The starting design is a nanobody modelled against a HIT domain-containing protein from Bacillaceae, which it meets with all three CDR loops and part of its framework. The structures and outcomes here are computed predictions, plausible but not measured.

Target sequence: MPLPIRKYEDEQTIAFLDIQPIRPGHMLVIPKRHREALYTLGEQEYIDVMKAVRLLSKQVNNTLRPKKVGVAIAGFDQAHLHVHIVPMHAYHDLTSSKYLDKSIAVAKEEELLTMKQLLAMNK

Starting nanobody: QLQLVESGGGLVQAGGSMRLSCAASRNIGNYVMGWHRQAPGKQRELVAKIYGDEPDYADSVKGRFTISRDNTKNTVYLQMNSLKVEDTAVYYCAALYILTNPLYWGQGTQVTVSS

Folding the sequences together gives this model.
Amino acid sequence: MPLPIRKYEDEQTIAFLDIQPIRPGHMLVIPKRHREALYTLGEQEYIDVMKAVRLLSKQVNNTLRPKKVGVAIAGFDQAHLHVHIVPMHAYHDLTSSKYLDKSIAVAKEEELLTMKQLLAMNK
Amino acid sequence: QLQLVESGGGLVQAGGSMRLSCAASRNIGNYVMGWHRQAPGKQRELVAKIYGDEPDYADSVKGRFTISRDNTKNTVYLQMNSLKVEDTAVYYCAALYILTNPLYWGQGTQVTVSS
Repeated sequence: MPLPIRKYEDEQTIAFLDIQPIRPGHMLVIPKRHREALYTLGEQEYIDVMKAVRLLSKQVNNTLRPKKVGVAIAGFDQAHLHVHIVPMHAYHDLTSSKYLDKSIAVAKEEELLTMKQLLAMNK
Repeated sequence: QLQLVESGGGLVQAGGSMRLSCAASRNIGNYVMGWHRQAPGKQRELVAKIYGDEPDYADSVKGRFTISRDNTKNTVYLQMNSLKVEDTAVYYCAALYILTNPLYWGQGTQVTVSS
């Protein structure tokens, strides 16, 4: 079943826009196979995931020109590996309490689709 | 809340030029500004965007359209050259705030290219 706001997909990897983004353009990159941590990935799987992270981080940087593109793996409460790509504008965006307590407003579908289009213009 | 007002649309002959303007009610420095268009029976498409001094274009308009901005007037422009009948559409100015998710739209301006 396709994800409606999918930004990237290859044979091993999917990425999509977070529906409660810390900042507009916040993405999640995941392996298609169930993996719980970065160090449990097979070598080629790790390479493919991290290539996607690098590519998408460049697109975020060029499109949104954040102060820095933050990359984080969190998930004490998640069994599946998620690599976060966050367009940072403030020091603590990677540790956002609003994201952790789920108080960020759910983005409207139109906002996510527009973000997907904006990111697609930059390679 | 940000208000966007487009102007400059109208009727133009194929091969001609037209400049659209989008006046914003406040400073646009933290917004990704874009021009979208919607032709009858088609989905709305992004044709150009600008953030800071970095423009980008859809392939269908690259080389013919130029997006620019004047921050002192809070205004974004779309210069459209070598117009084709296929460019006929309602053109909408859009603004996406880079710090949170609000997306703002203008009311649109009709561009009609006659052969």

Residues are numbered sequentially along each chain, not by an antibody scheme. The binder's Val32, Leu46, Lys49, Asp56, Leu96, Leu103 and Trp105 lie along the target's helical stretch from Glu110 to Met121. In CDR2, Tyr51 and Glu54 meet target Arg65, while in CDR3, Ile98 and Leu99 rest against a target loop at His89. Each variant is made from the running best, initially this design.

Problem: What does A58Y, which puts a large ring into the binder's CDR2, do?

Solution: It is expected to hurt badly. Ala58 only grazes target Met121, and with tyrosine the nanobody has no reliable placement. There may be too little room for the ring, and alanine stays.

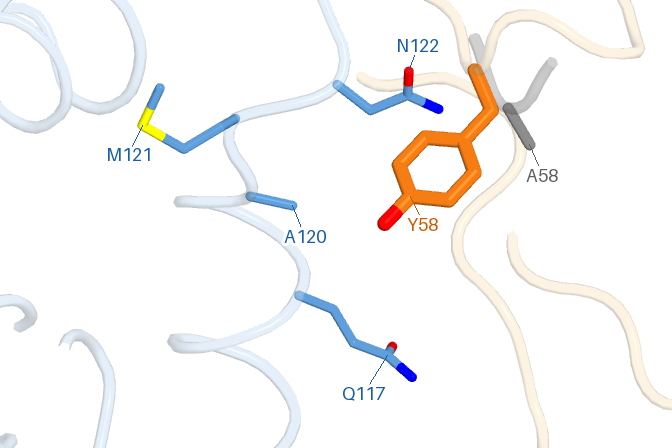
A58Y near target Gln117, Met121 and Asn122, with the old side chain gray, the new one orange and target residues blue. Throughout, dashed lines are the polar contacts of just the one model drawn; the text follows the consensus of the predictions, so the two can differ.

Problem: How does N101D, which turns a CDR3 amide into an acid, fare?

Solution: The variant ranks far lower. Asn101 lightly brushes target Pro21, Pro24, Ala107 and Glu111, whereas aspartate leaves the complex uncertain. Repulsion from that glutamate could contribute.

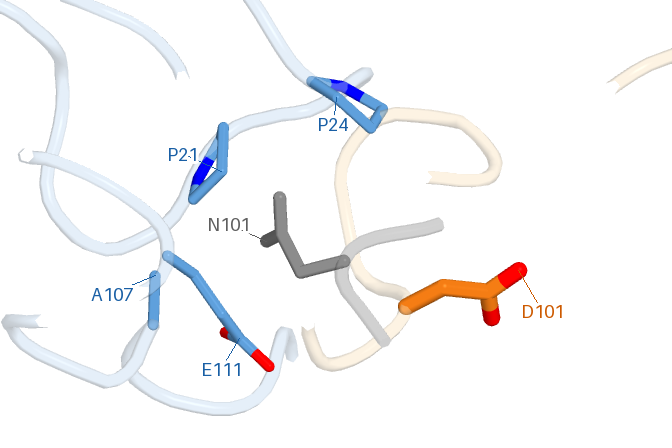
N101D beside target Pro21, Pro24, Ala107 and Glu111.

Problem: T100V exchanges a hydroxyl for a methyl in CDR3. What follows?

Solution: A much weaker binder is expected. Thr100 makes only glancing contact with target Pro24, yet valine yields no dependable binding mode. So faint a contact does not explain the loss.

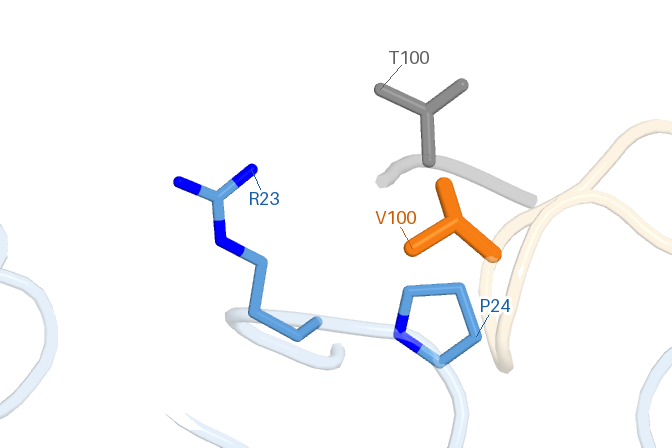
T100V with target Arg23 and Pro24.

Problem: What happens when Y51W enlarges an aromatic side chain in CDR2?

Solution: The design falls far below the running best. Tyr51 lies against target Leu64 and Arg65, where a helix gives way to a loop. The tryptophan variant cannot be placed with confidence, perhaps because its double ring fits that corner poorly.

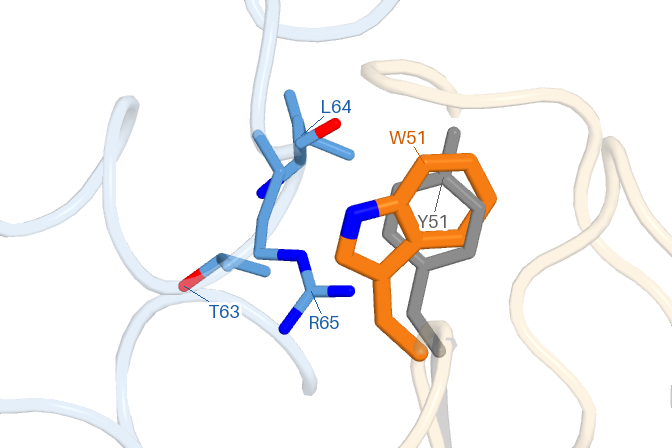
Y51W next to target Thr63, Leu64 and Arg65.

Problem: I98L moves the branch point of a CDR3 side chain. How does it compare?

Solution: It ranks much lower. Ile98 rests on target His89, and leucine gives no trustworthy complex. Since the two are alike in size and hydrophobicity, shape is probably what matters.

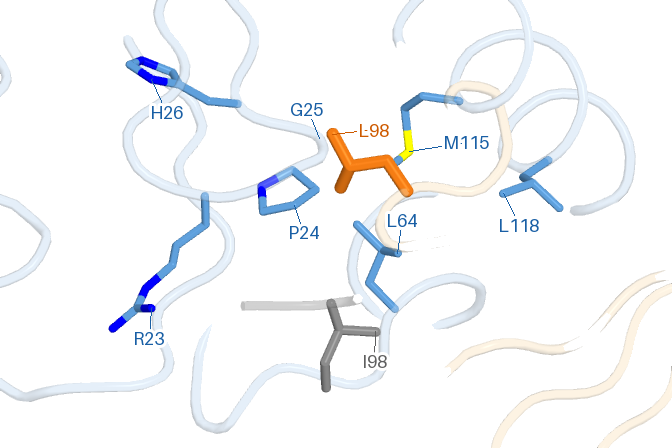
I98L among target Arg23, Pro24, Leu64, Met115 and Leu118.

Problem: What comes of K49R, which trades one positive residue for another in CDR2?

Solution: Predicted binding suffers greatly. Lys49 lies across target Leu118 and Met121, but with arginine no clear arrangement emerges. The broad guanidinium group may suit this nonpolar patch less than lysine's slender chain.

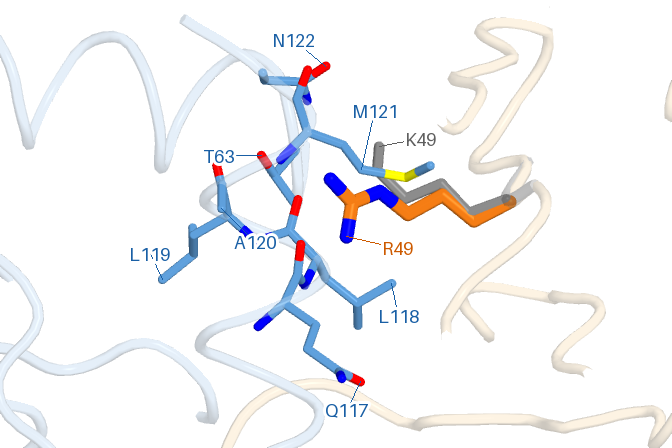
K49R near target Leu118, Met121 and Asn122.

Problem: Does D56W, replacing a small CDR2 acid with an aromatic residue, help or hurt?

Solution: It is expected to hurt severely. Asp56 sits against target Met121, and the variant has no convincing fit. Tryptophan often pairs well with methionine, but here it may simply be too bulky.

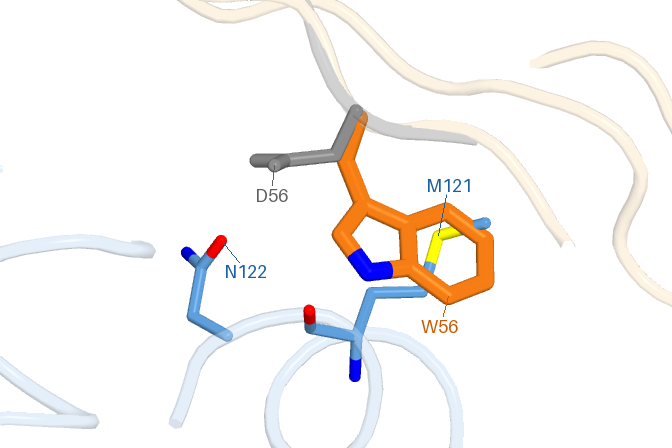
D56W with target Met121 and Asn122.

Problem: Y51D puts a short acid in place of the CDR2 tyrosine. Where does it rank?

Solution: Far lower. Aspartate could in principle pair with target Arg65, but the ring's packing on that residue and target Leu64 gives way to an uncertain complex. Together with Y51W, this suggests the site favors tyrosine's particular size and shape.

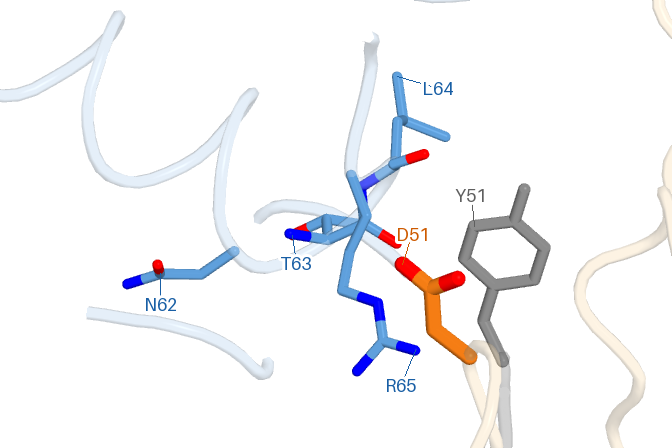
Y51D beside target Asn62, Thr63, Leu64 and Arg65.

Problem: What is the effect of N101Q, which lengthens the CDR3 amide by one carbon?

Solution: The variant is expected to be a much weaker binder, so the start remains the running best. Asn101 skims the target around Pro24 and Glu111, while glutamine gives no reliable placement. Glutamine is neutral, so charge alone cannot explain both losses at this position.

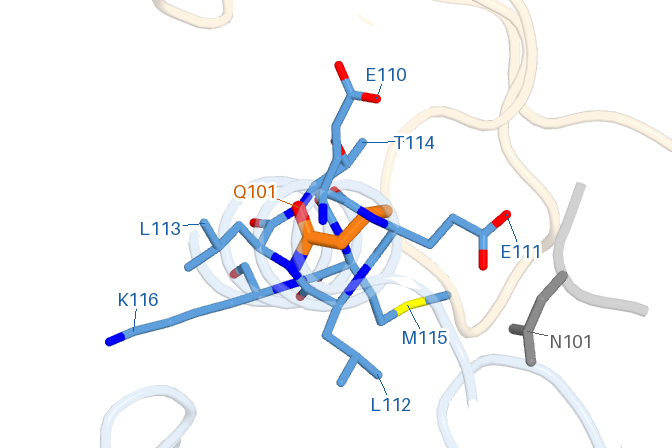
N101Q with the target stretch from Glu110 to Lys116.

Problem: Y97N replaces a CDR3 ring with a small amide. How does it fare?

Solution: It ranks higher and becomes the running best. Both tyrosine and asparagine only graze target Pro24, so direct contacts do not explain the gain. Removing the ring may let the loop settle differently.

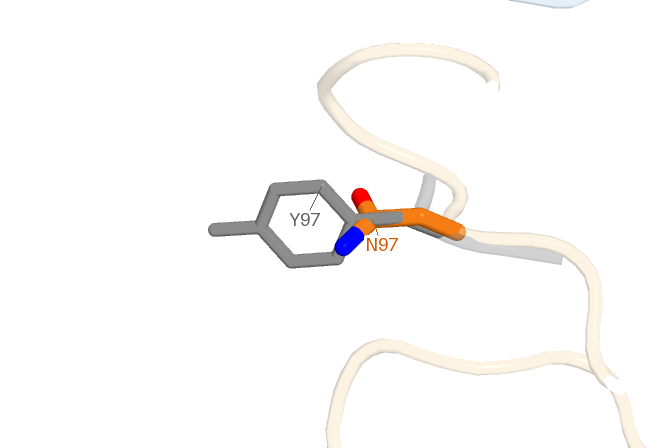
Y97N, with no target residue close enough to be drawn.

Problem: With Asn97 in place, what does L99Y, making a CDR3 side chain aromatic, do?

Solution: It is expected to help, and is carried forward. In the running best, Leu99 touches target His89 but lacks the backbone hydrogen bond to target Arg23 that it had at the start. Tyr99 keeps the packing and restores that bond, and its ring plausibly suits the flat histidine. Elsewhere, binder Leu46 gains a backbone hydrogen bond to target Gln117, while binder Asn101 loses packing on target Pro24.

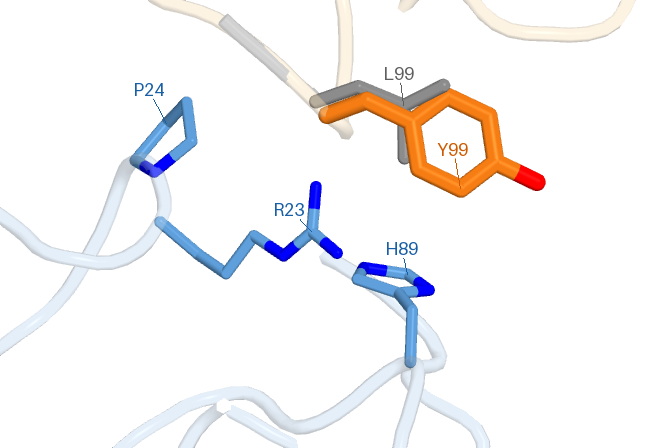
L99Y near target Arg23, Pro24 and His89.

Problem: What if D56S swaps the CDR2 acid for a small neutral residue?

Solution: The ranking is about the same, and Asp56 stays. By now the aspartate also hydrogen-bonds to target Asn122; serine loses that bond but still contacts target Met121. Read alongside D56W, this suggests that small size matters more than charge.

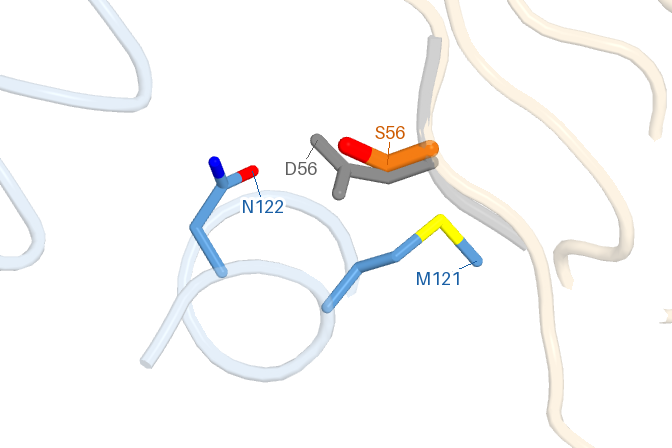
D56S beside target Met121 and Asn122.

Problem: L103S makes a CDR3 residue smaller and polar. What is the result?

Solution: Expected binding is far weaker, so leucine is kept. Leu103 leans on Glu111 and Thr114 of the target helix, and with serine the nanobody's position becomes doubtful. Leucine probably covers the nonpolar parts of those side chains in a way serine cannot.

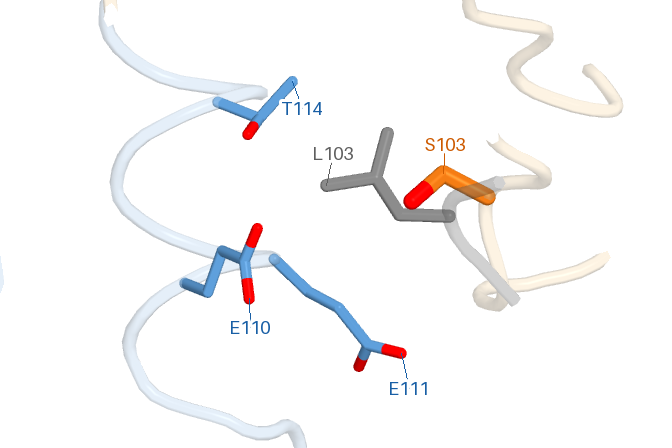
L103S with target Glu110, Glu111 and Thr114.

Problem: How does V32I, adding one carbon in CDR1, compare?

Solution: It ranks roughly level and is not kept. Val32 contacts target Leu118, and isoleucine reaches target Thr63 as well. An added contact need not improve a design.

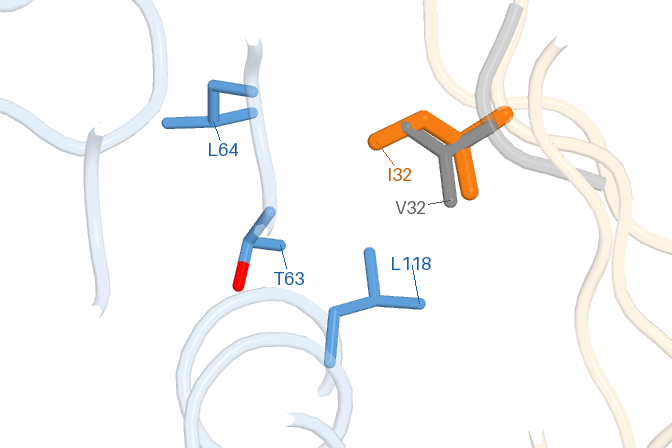
V32I near target Thr63, Leu64 and Leu118.

Problem: Y99F removes the hydroxyl from the new CDR3 tyrosine. What follows?

Solution: The variant ranks lower, so Tyr99 stays. Phenylalanine retains both the packing on target His89 and the backbone bond to target Arg23, but binder Leu46 loses its bond to target Gln117. The hydroxyl may influence how the whole nanobody sits, though its local contacts do not show how.

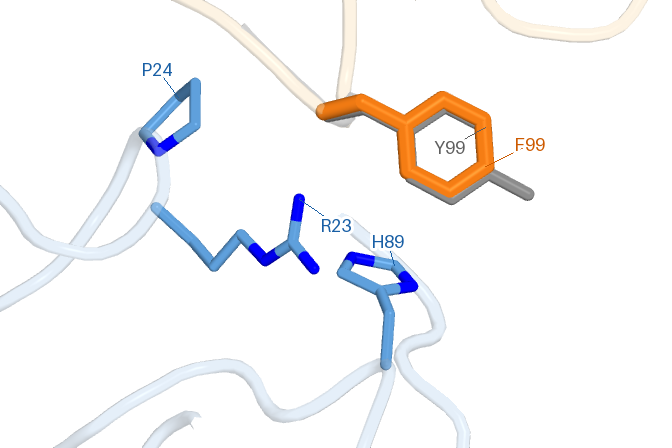
Y99F beside target Arg23, Pro24 and His89.

Problem: What happens when N101Y replaces the CDR3 amide with an aromatic ring?

Solution: The variant is expected to be a stronger binder and becomes the running best. Asn101 was packing only against target Glu111, whereas tyrosine also covers target Pro21, Pro24 and Ala107. Binder Leu96 gains contact with target Pro24 too. Aromatic rings stack well on proline, which may be why tyrosine suits a site where aspartate and glutamine, tried in the starting design, did not.

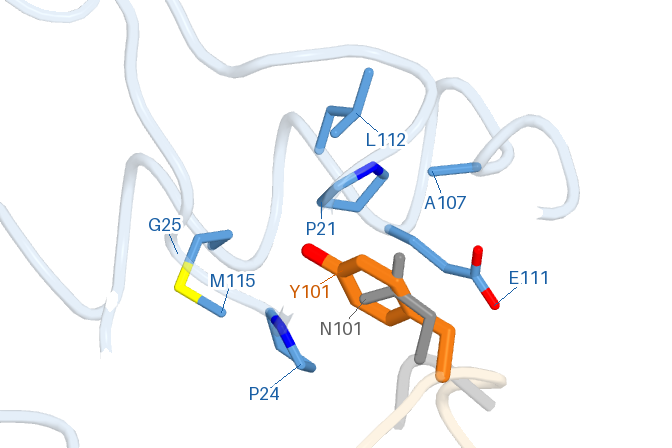
N101Y among target Pro21, Pro24, Ala107 and Glu111.

The overall best design carries Y97N, L99Y and N101Y. It ranks far higher than the start, and its interface is predicted with confidence.

Final nanobody: QLQLVESGGGLVQAGGSMRLSCAASRNIGNYVMGWHRQAPGKQRELVAKIYGDEPDYADSVKGRFTISRDNTKNTVYLQMNSLKVEDTAVYYCAALNIYTYPLYWGQGTQVTVSS

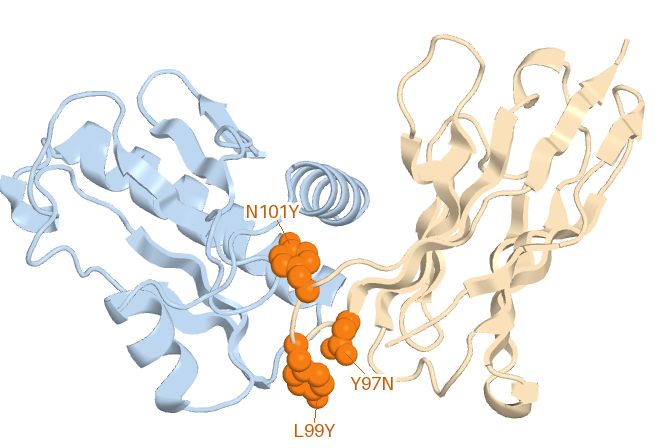
The whole final complex, with the target pale blue, the binder pale orange and the side chains changed by Y97N, L99Y and N101Y as orange spheres.

Against this target, the predictions favor a CDR3 that presents tyrosines to the target's loops: Tyr99 against target His89, and Tyr101 over target Pro21 and Pro24. Nearby in the binder, they prefer asparagine to tyrosine at 97 and retain the beta-branched Ile98 and Thr100. Along the target helix, they favor the binder's hydrophobic Leu103 and slender Lys49, with framework Leu46 and Trp105 adding contacts that no variant probed. Binder Tyr51 is the preferred partner for target Leu64 and Arg65.

The binder has some latitude at 32, for valine or isoleucine, and at 56, for aspartate or serine. The predictions argue against bulky rings at 56 and 58, aspartate or glutamine at 101, and serine at 103. They also disfavor the seemingly mild swaps K49R, Y51W, I98L, Y99F and T100V, so chemical similarity is a poor guide to what this modelled interface tolerates.